The target is a RelE/ParE family toxin from a type II toxin-antitoxin system: MARKVNWAYKATNDLETLAEYIARDSAFYASAFVQEIRDASRSLNEFSERGRIVPELGNPNIRELFVREYRLIYSIEESRVVILGLIHGKRDLKRLWKREKRKI

The starting design is a minibinder of 92 residues: GLARIFERIGEHFEARRRAAEASDPDSPDARDGMSEILALIFGRAGRLLSEGIEARRYIAFAIALFLRIARTFELPPELQEIRRELIAELRR

A model of the two together, with the target as the first chain:
């Protein structure tokens, strides 16, 4: 059951911001990180249910993959997967996104 | 120079994003978001360079990222030319 993988605008900004932050320490590590995120997101085309349900939410259609210490948050929709954001694994998704006023 | 090289890379991925969006229905890559992200990263690198903003680590990151992408897949001719120009620029 293949689905197109889309990125919410804020999720693309999350990745760029995080990559820039990592690049301050290592350009090589940042470039590898972006590639890992790219590979993980592309795998959701065929394996959308591979991520675990986000524990803060309990919604079976909102899932996460861990890439290094970061959570790649996505939603499963009828015809697509939407990457919703990228957040440090220690952060509480529900609290943070309420503060940032992200709906999903 | 290096600024123009990154501007062209960013324009390439922006064109890919637009083509994928225009290619209507069934391309699994149409909305993957990665062309948008790459356009954003490489476009920013070009802008930082052309504006003279100090951003050594970001520029190094952009270089490393492009070269990593270039190793992974057969490049279209446009990107092959840009890769050659980038390598020549880095040797100077």
């Amino acid at each position: 059951m293949a689905r197109k993988v889309n990125w919410a605008y804020k999720a693309t900004n999350d990745l760029e911001t995080l990559a820039e932050y990592i690049a301050r320490d290592s350009a090589f590590y940042a470039s590898a990180f972006v590639q890992e995120i790219r590979d993980a997101s592309r795998s959701l085309n065929e394996f959308s249910e591979r991520g675990r349900i986000v524990p803060e939410l309990g919604n079976p259609n909102i899932r996460e993959l861990f890439v290094r210490e970061y959570r790649l948050i996505y939603s499963i929709e009828e015809s697509r997967v939407v990457i919703l954001g990228l957040i440090h694994g220690k952060r509480d998704l529900k609290r943070l996104w309420k503060r940032e006023k992200r709906k999903i | 120079g290096l600024a123009r090289i990154f501007e062209r890379i960013g324009e390439h991925f922006e064109a890919r994003r637009r083509a994928a969006e225009a290619s209507d229905p069934d391309s699994p890559d149409a909305r993957d978001g990665m062309s948008e992200i790459l356009a954003l990263i490489f476009g920013r690198a070009g802008r930082l360079l052309s504006e003279g903003i100090e951003a050594r680590r970001y520029i190094a990151f952009a270089i490393a990222l492009f070269l990593r992408i270039a190793r992974t897949f057969e490049l279209p001719p446009e990107l092959q030319e840009i890769r050659r120009e980038l390598i020549a620029e880095l040797r100077r």

The site is largely helical. The binder's second helix lies against target Trp7, Thr12 and Leu15, and its Arg44 pairs with target Glu16 and Glu20. Its third helix crosses a surface running from target Glu16 to Arg38. All structures and binding effects described here are computed estimates, and only experiment could confirm them. Each trial mutates the working design, meaning the best binder so far, and is compared with it.

## Trial 1: Leu40

Binder leucine 40, in the second helix, is mutated to glutamate. The leucine only grazes target Asn13 and Glu16. The variant ranks worse and is set aside. Glu40 lies against target Glu16, the binder shifts, and its Arg68 loses contact with target Gln35. Repulsion between neighbouring carboxylates is a likely cause.

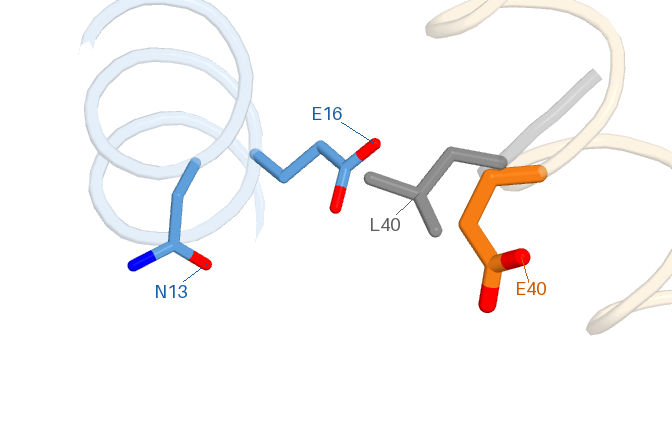
Leucine 40 to glutamate, with the old side chain gray, the new one orange, and target Asn13 and Glu16 blue. These views use one predicted model apiece and draw its polar contacts as dashes; the text counts only contacts that most of the models share.

## Trial 2: Leu40 and Ile41

This trial changes leucine 40 to phenylalanine and isoleucine 41 to histidine. Both original residues brush target Glu16, and the leucine also reaches Asn13. The pair ranks far worse, and no reliable complex is predicted. Two rings may be too bulky here, though neither can be blamed individually.

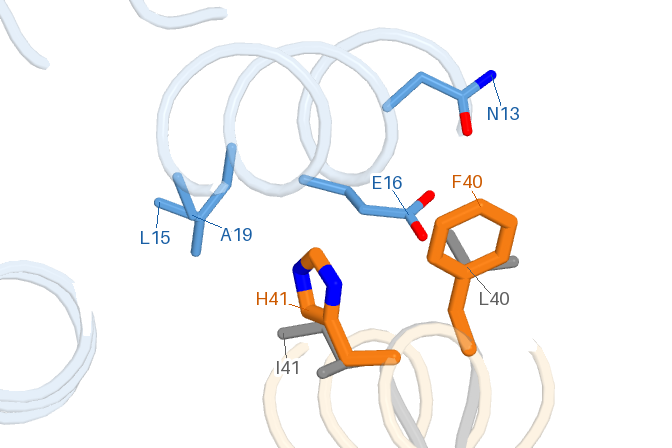
Leucine 40 to phenylalanine and isoleucine 41 to histidine, overlaid on the earlier pose near target Asn13, Leu15, Glu16 and Ala19.

## Trial 3: Glu36

Near the start of the second helix, glutamate 36 is mutated to proline. The glutamate makes only glancing contact with target Tyr9 and Thr12. This variant ranks far better and becomes the working design.

Pro36 itself scarcely meets target Thr12, but the binder repositions and its preceding loop engages. Binder Pro25 meets target Lys4, binder Arg31 meets target Asn45, and binder Ala30 forms a main-chain hydrogen bond with target Val5, in a strand. Proline restricts the backbone and is often accommodated in a helix's first turn, so it may help by holding the loop toward the target.

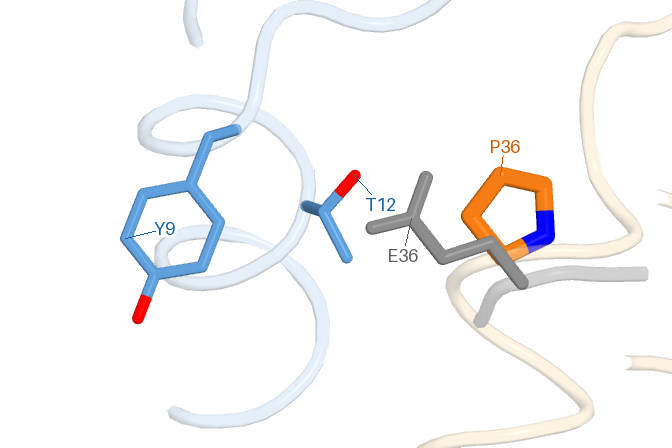
Glutamate 36 to proline, beside target Tyr9 and Thr12.

## Trial 4: Ala30 and Phe61

The binder mutations are alanine 30 to leucine and phenylalanine 61 to isoleucine. The alanine bonds to the backbone of target Val5, while the phenylalanine, in the third helix, covers target Ala19, Ala23, Ala27, Ala30, Ser31 and Val34. The result ranks far worse and has no dependable placement on the target. Small target side chains leave a shallow surface that probably suits a broad ring, although the loop mutation may also contribute.

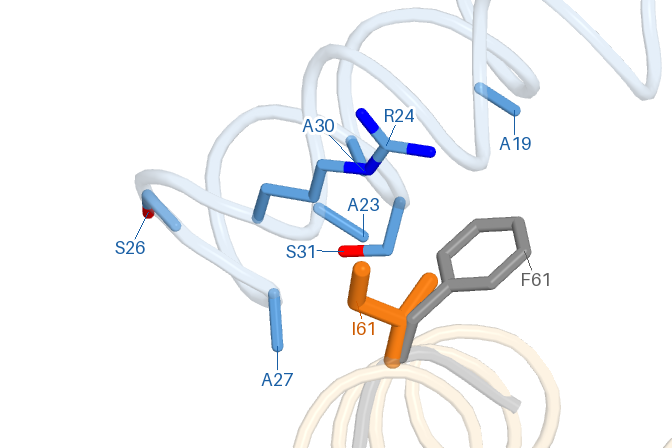
Phenylalanine 61 to isoleucine, overlaid on the earlier pose near target Ala19, Ala23, Ala27, Ala30 and Ser31.

## Trial 5: Asp32

In the binder loop, aspartate 32 is mutated to leucine. The aspartate makes backbone hydrogen bonds to target Trp7 and Ser41, and salt bridges with Arg38 and Arg42. Leucine ranks far worse. It finds no lasting contact, the binder moves, and contacts with target Lys4 and Val5 disappear. The carboxylate appears to tether the loop to the arginines, which a hydrocarbon side chain cannot do.

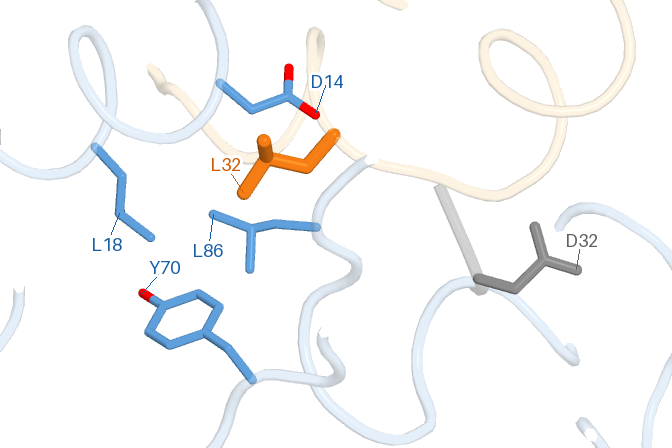
Aspartate 32 to leucine, with the old binder overlaid on the new pose near target Asp14, Leu18, Tyr70 and Leu86.

## Trial 6: Ala30

Binder alanine 30, the backbone partner of target Val5, is mutated to serine. The ranking is essentially unchanged, so alanine stays. Serine preserves the hydrogen bond and adds contact with target Lys4. Since the bond belongs to the main chain, either small residue can presumably supply it.

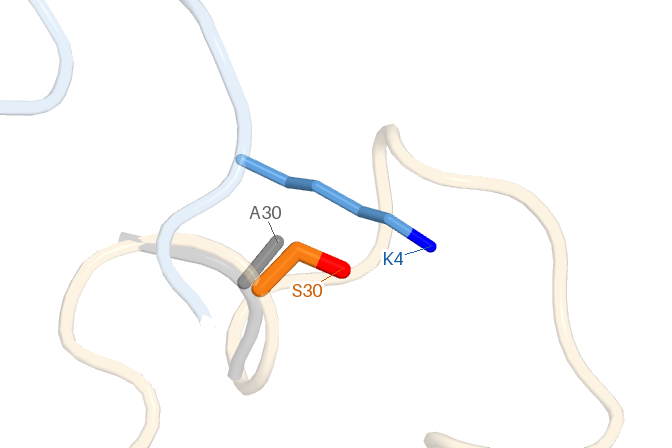
Alanine 30 to serine, beside target Lys4.

## Trial 7: Pro25 and Asp32

Two loop mutations come together, proline 25 to serine and aspartate 32 to phenylalanine. The proline rests on target Arg3 and Lys4 and makes a backbone hydrogen bond to Asn45, while the aspartate pairs with target Arg38 and Arg42. The combination ranks far worse. Phe32 lies against target Arg42 and Asn45, but Ser25 has no stable partner, and the displaced binder loses its bond to target Val5. Loss of the negative charge would explain both this result and trial 5, though removing the proline may matter too.

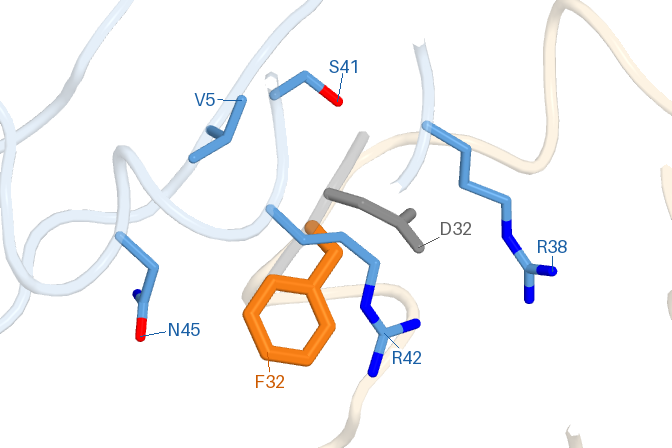
Aspartate 32 to phenylalanine, among target Val5, Arg38, Ser41, Arg42 and Asn45.

## Trial 8: Arg31 and Ala64

Here the mutations are arginine 31 to methionine and alanine 64 to leucine. The arginine touches target Asn45 near the similarly charged Arg42, and the alanine skims target Ala27 and Ser31. The variant ranks about the same and is not kept. Met31 still meets target Asn45, and Leu64 reaches target Ala27 and Phe28. Any benefit may be offset by losses elsewhere, including the salt bridge from binder Arg44 to target Glu20.

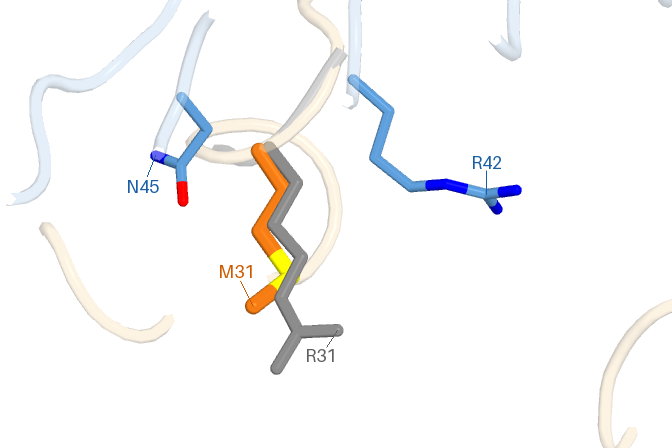
Arginine 31 to methionine, beside target Arg42 and Asn45.

## Trial 9: Ile37 and Arg57

This variant changes isoleucine 37 to valine and arginine 57 to serine. The isoleucine, in the second helix, contacts target Thr12, Leu15 and Glu16. The arginine, in the third, lies along target Arg24 and bonds to its backbone. The pair ranks better, and both mutations enter the working design.

Val37 sits against target Trp7, Thr12 and Leu15, binder Ile41 settles onto target Glu16, and Ser57 makes little contact. The smaller valine may let the helix seat more closely, but this trial alone cannot assign the gain.

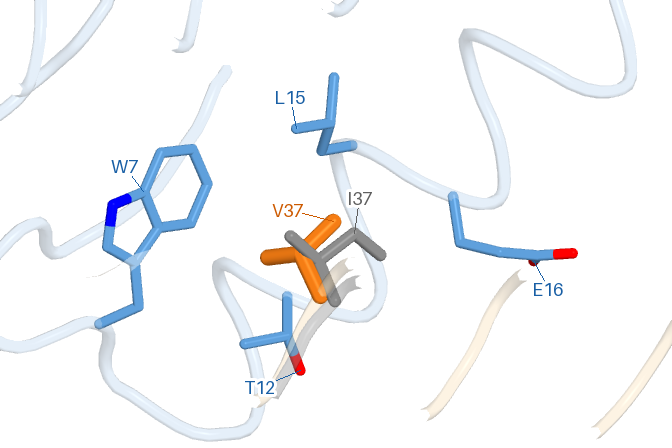
Isoleucine 37 to valine, among target Trp7, Thr12, Leu15 and Glu16.

## Trial 10: Ala30 and Phe61

Binder alanine 30 is mutated to glutamine and phenylalanine 61 to arginine. The alanine meets target Lys4 and Val5, and the ring covers the target's alanine-rich patch. Together they rank far worse, leaving the complex without a trustworthy arrangement. Burying a charge on that mostly nonpolar patch is probably costly, while the glutamine's share is unknown.

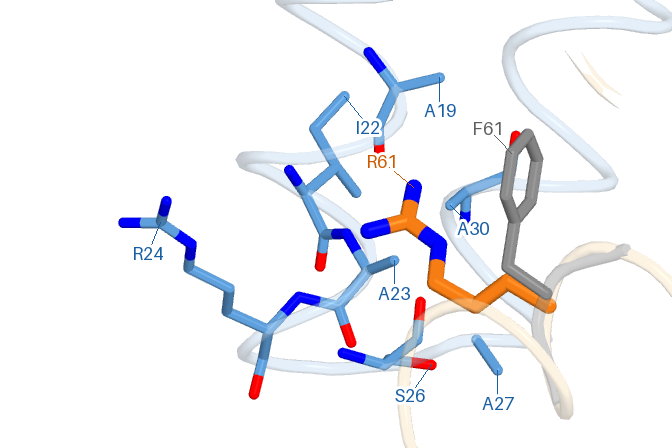
Phenylalanine 61 to arginine, overlaid on the earlier pose near target Ala19, Ile22, Ala23, Ala27 and Ala30.

## Trial 11: Arg68 and Phe73

The next mutations are arginine 68 to valine and phenylalanine 73 to histidine. The arginine hydrogen-bonds to target Ser31 and touches Ala32 and Gln35, and the phenylalanine rests on target Arg38. The variant ranks about level, and neither mutation is retained. Val68 keeps only the contact with target Gln35, His73 has no persistent partner, and binder Met34 gains target Leu15. The lost contacts seem to be dispensable or compensated.

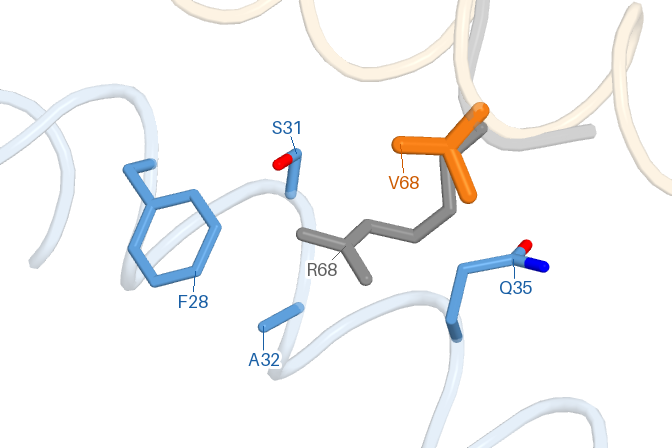
Arginine 68 to valine, near target Phe28, Ser31, Ala32 and Gln35.

## Trial 12: Arg31 and Ile69

Arginine 31 is mutated to alanine and isoleucine 69 to leucine. The former contacts target Asn45, and the latter just reaches target Gln35 and Arg38. The ranking hardly moves, so the working design stands. Ala31 makes only faint contacts, Leu69 meets target Arg38, and binder Pro25 loses its bond to target Asn45. With trial 8, this suggests that position 31 does not need arginine.

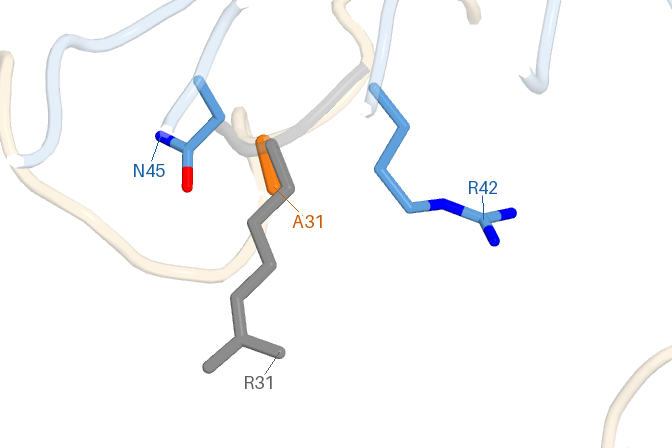
Arginine 31 to alanine, beside target Arg42 and Asn45.

## Trial 13: Ala30 and Ser57

This trial changes binder alanine 30 to serine and serine 57 to aspartate. The alanine contacts target Lys4 and Val5, while Ser57 grazes target Ala23, Arg24 and Ala27. The variant ranks much the same and is not adopted. Ser30 holds the backbone bond to target Val5, and Asp57 lies against target Arg24. Their opposite charges yield no predicted salt bridge, which may explain the lack of gain.

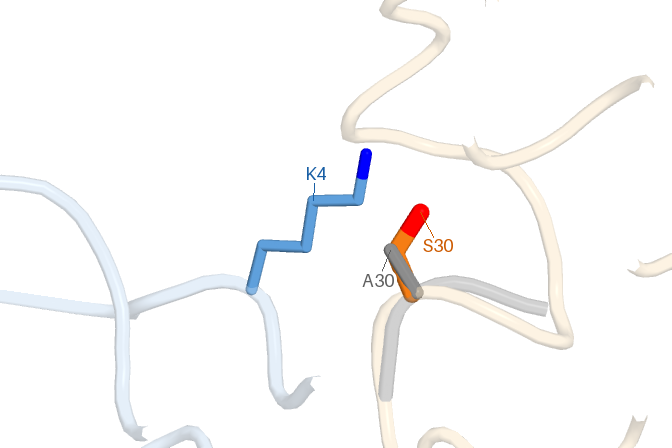
Alanine 30 to serine, next to target Lys4.

## Trial 14: Ser57

Serine 57, lightly touching target Ala23, Arg24 and Ala27, is mutated back to arginine. The two designs rank about equally, and serine remains. Arginine recovers its packing and hydrogen bond with target Arg24 to no evident advantage. Because this separates the mutations of trial 9, it points to Val37 as the source of that gain.

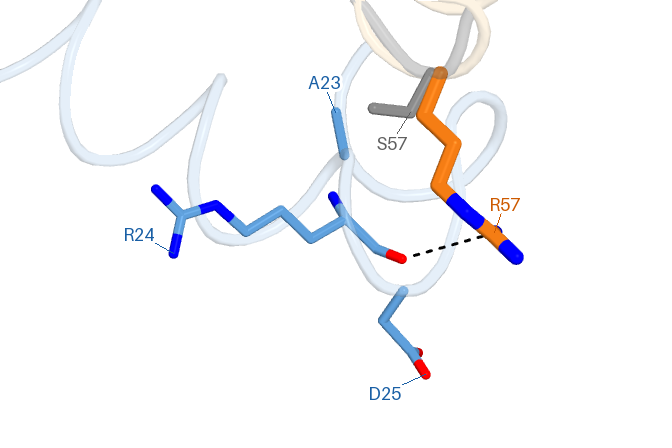
Serine 57 to arginine, near target Ala23, Arg24 and Asp25.

## Trial 15: Ile41

Binder isoleucine 41, which rests against target Glu16, is mutated to tyrosine. This ranks far worse, and the prediction gives no reliable binding geometry. A large ring with a polar tip probably does not fit where the second helix approaches the target, in keeping with the histidine variant of trial 2.

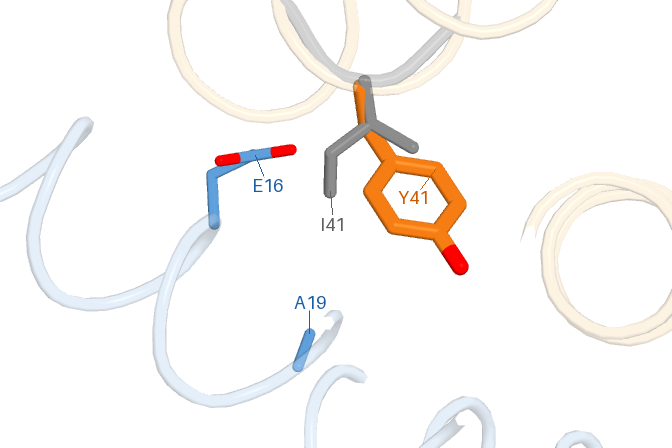
Isoleucine 41 to tyrosine, overlaid on the earlier pose near target Glu16 and Ala19.

## Trial 16: Phe61

Phenylalanine 61 is mutated to isoleucine, this time alone. Its ring spans the target's alanine-rich patch, along with Ser31 and Val34. The variant ranks far worse and cannot be placed with confidence. Hydrophobic character alone thus seems insufficient, probably because a short, branched side chain cannot cover the same area as a flat ring.

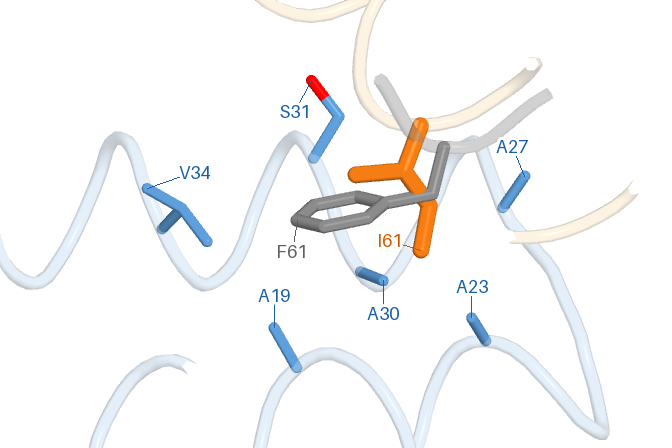
Phenylalanine 61 to isoleucine, among target Ala19, Ala23, Ala27, Ala30, Ser31 and Val34.

## Trial 17: Tyr58

In the third helix, tyrosine 58 is mutated to lysine. The tyrosine hydrogen-bonds to target Glu16 and lies against both Glu16 and Glu20. Lysine ranks worse and is dropped. It touches target Glu20 without forming a salt bridge, and target Ala27 exchanges binder Phe61 for Ala64 as a partner. A flexible positive charge apparently cannot replace a ring and a well-positioned hydroxyl, even beside two acids.

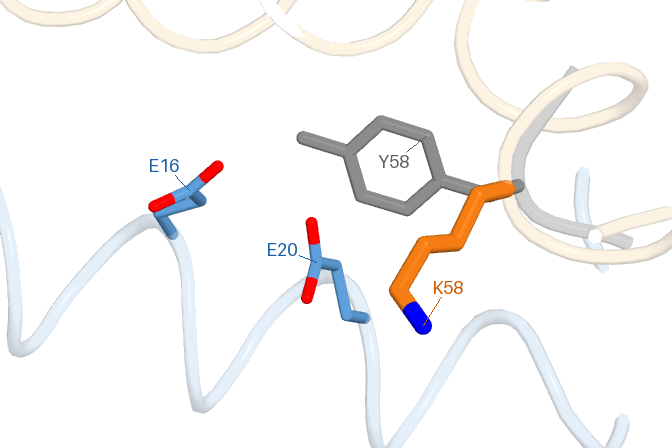
Tyrosine 58 to lysine, beside target Glu16 and Glu20.

## What the target wants from a binder

The best design is that of trial 9, which ranks far better than the start. It carries glutamate 36 to proline, isoleucine 37 to valine and arginine 57 to serine: GLARIFERIGEHFEARRRAAEASDPDSPDARDGMSPVLALIFGRAGRLLSEGIEARSYIAFAIALFLRIARTFELPPELQEIRRELIAELRR

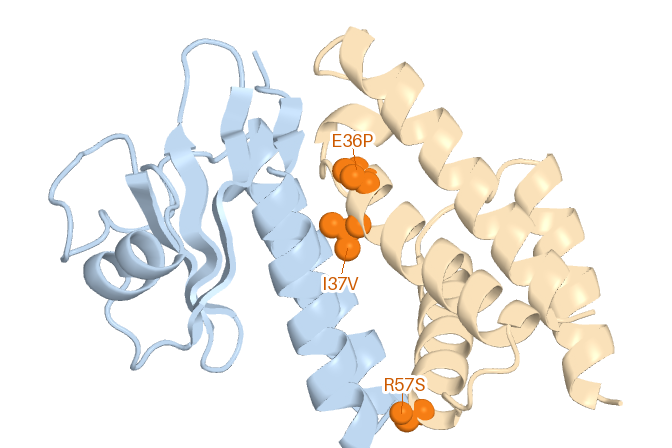
The whole final complex, with the target pale blue, the binder pale orange, and side chains that differ from the start as orange spheres.

The predictions favor a binder that engages through two helices and a loop. On the third helix, they favor the flat, nonpolar ring of Phe61 over the target's alanine-rich patch, and Tyr58 bonded to target Glu16. On the second, they favor Pro36 near the helix start, a compact Val37 against target Trp7, Thr12 and Leu15, and aliphatic Leu40 and Ile41 beside target Glu16. Binder Met34 and Arg44 also make contacts, but their importance is untested. In the loop, they favor an acidic Asp32 facing target Arg38 and Arg42, with alanine or serine at position 30 offering its backbone to target Val5.

Binder positions 31, 57, 64, 68, 69 and 73 tolerate the substitutions tried, mostly in pairs. Predicted binding suffers with an acid at 40, a ring at 41, a hydrophobic residue at 32, lysine at 58, or loss of the aromatic ring at 61.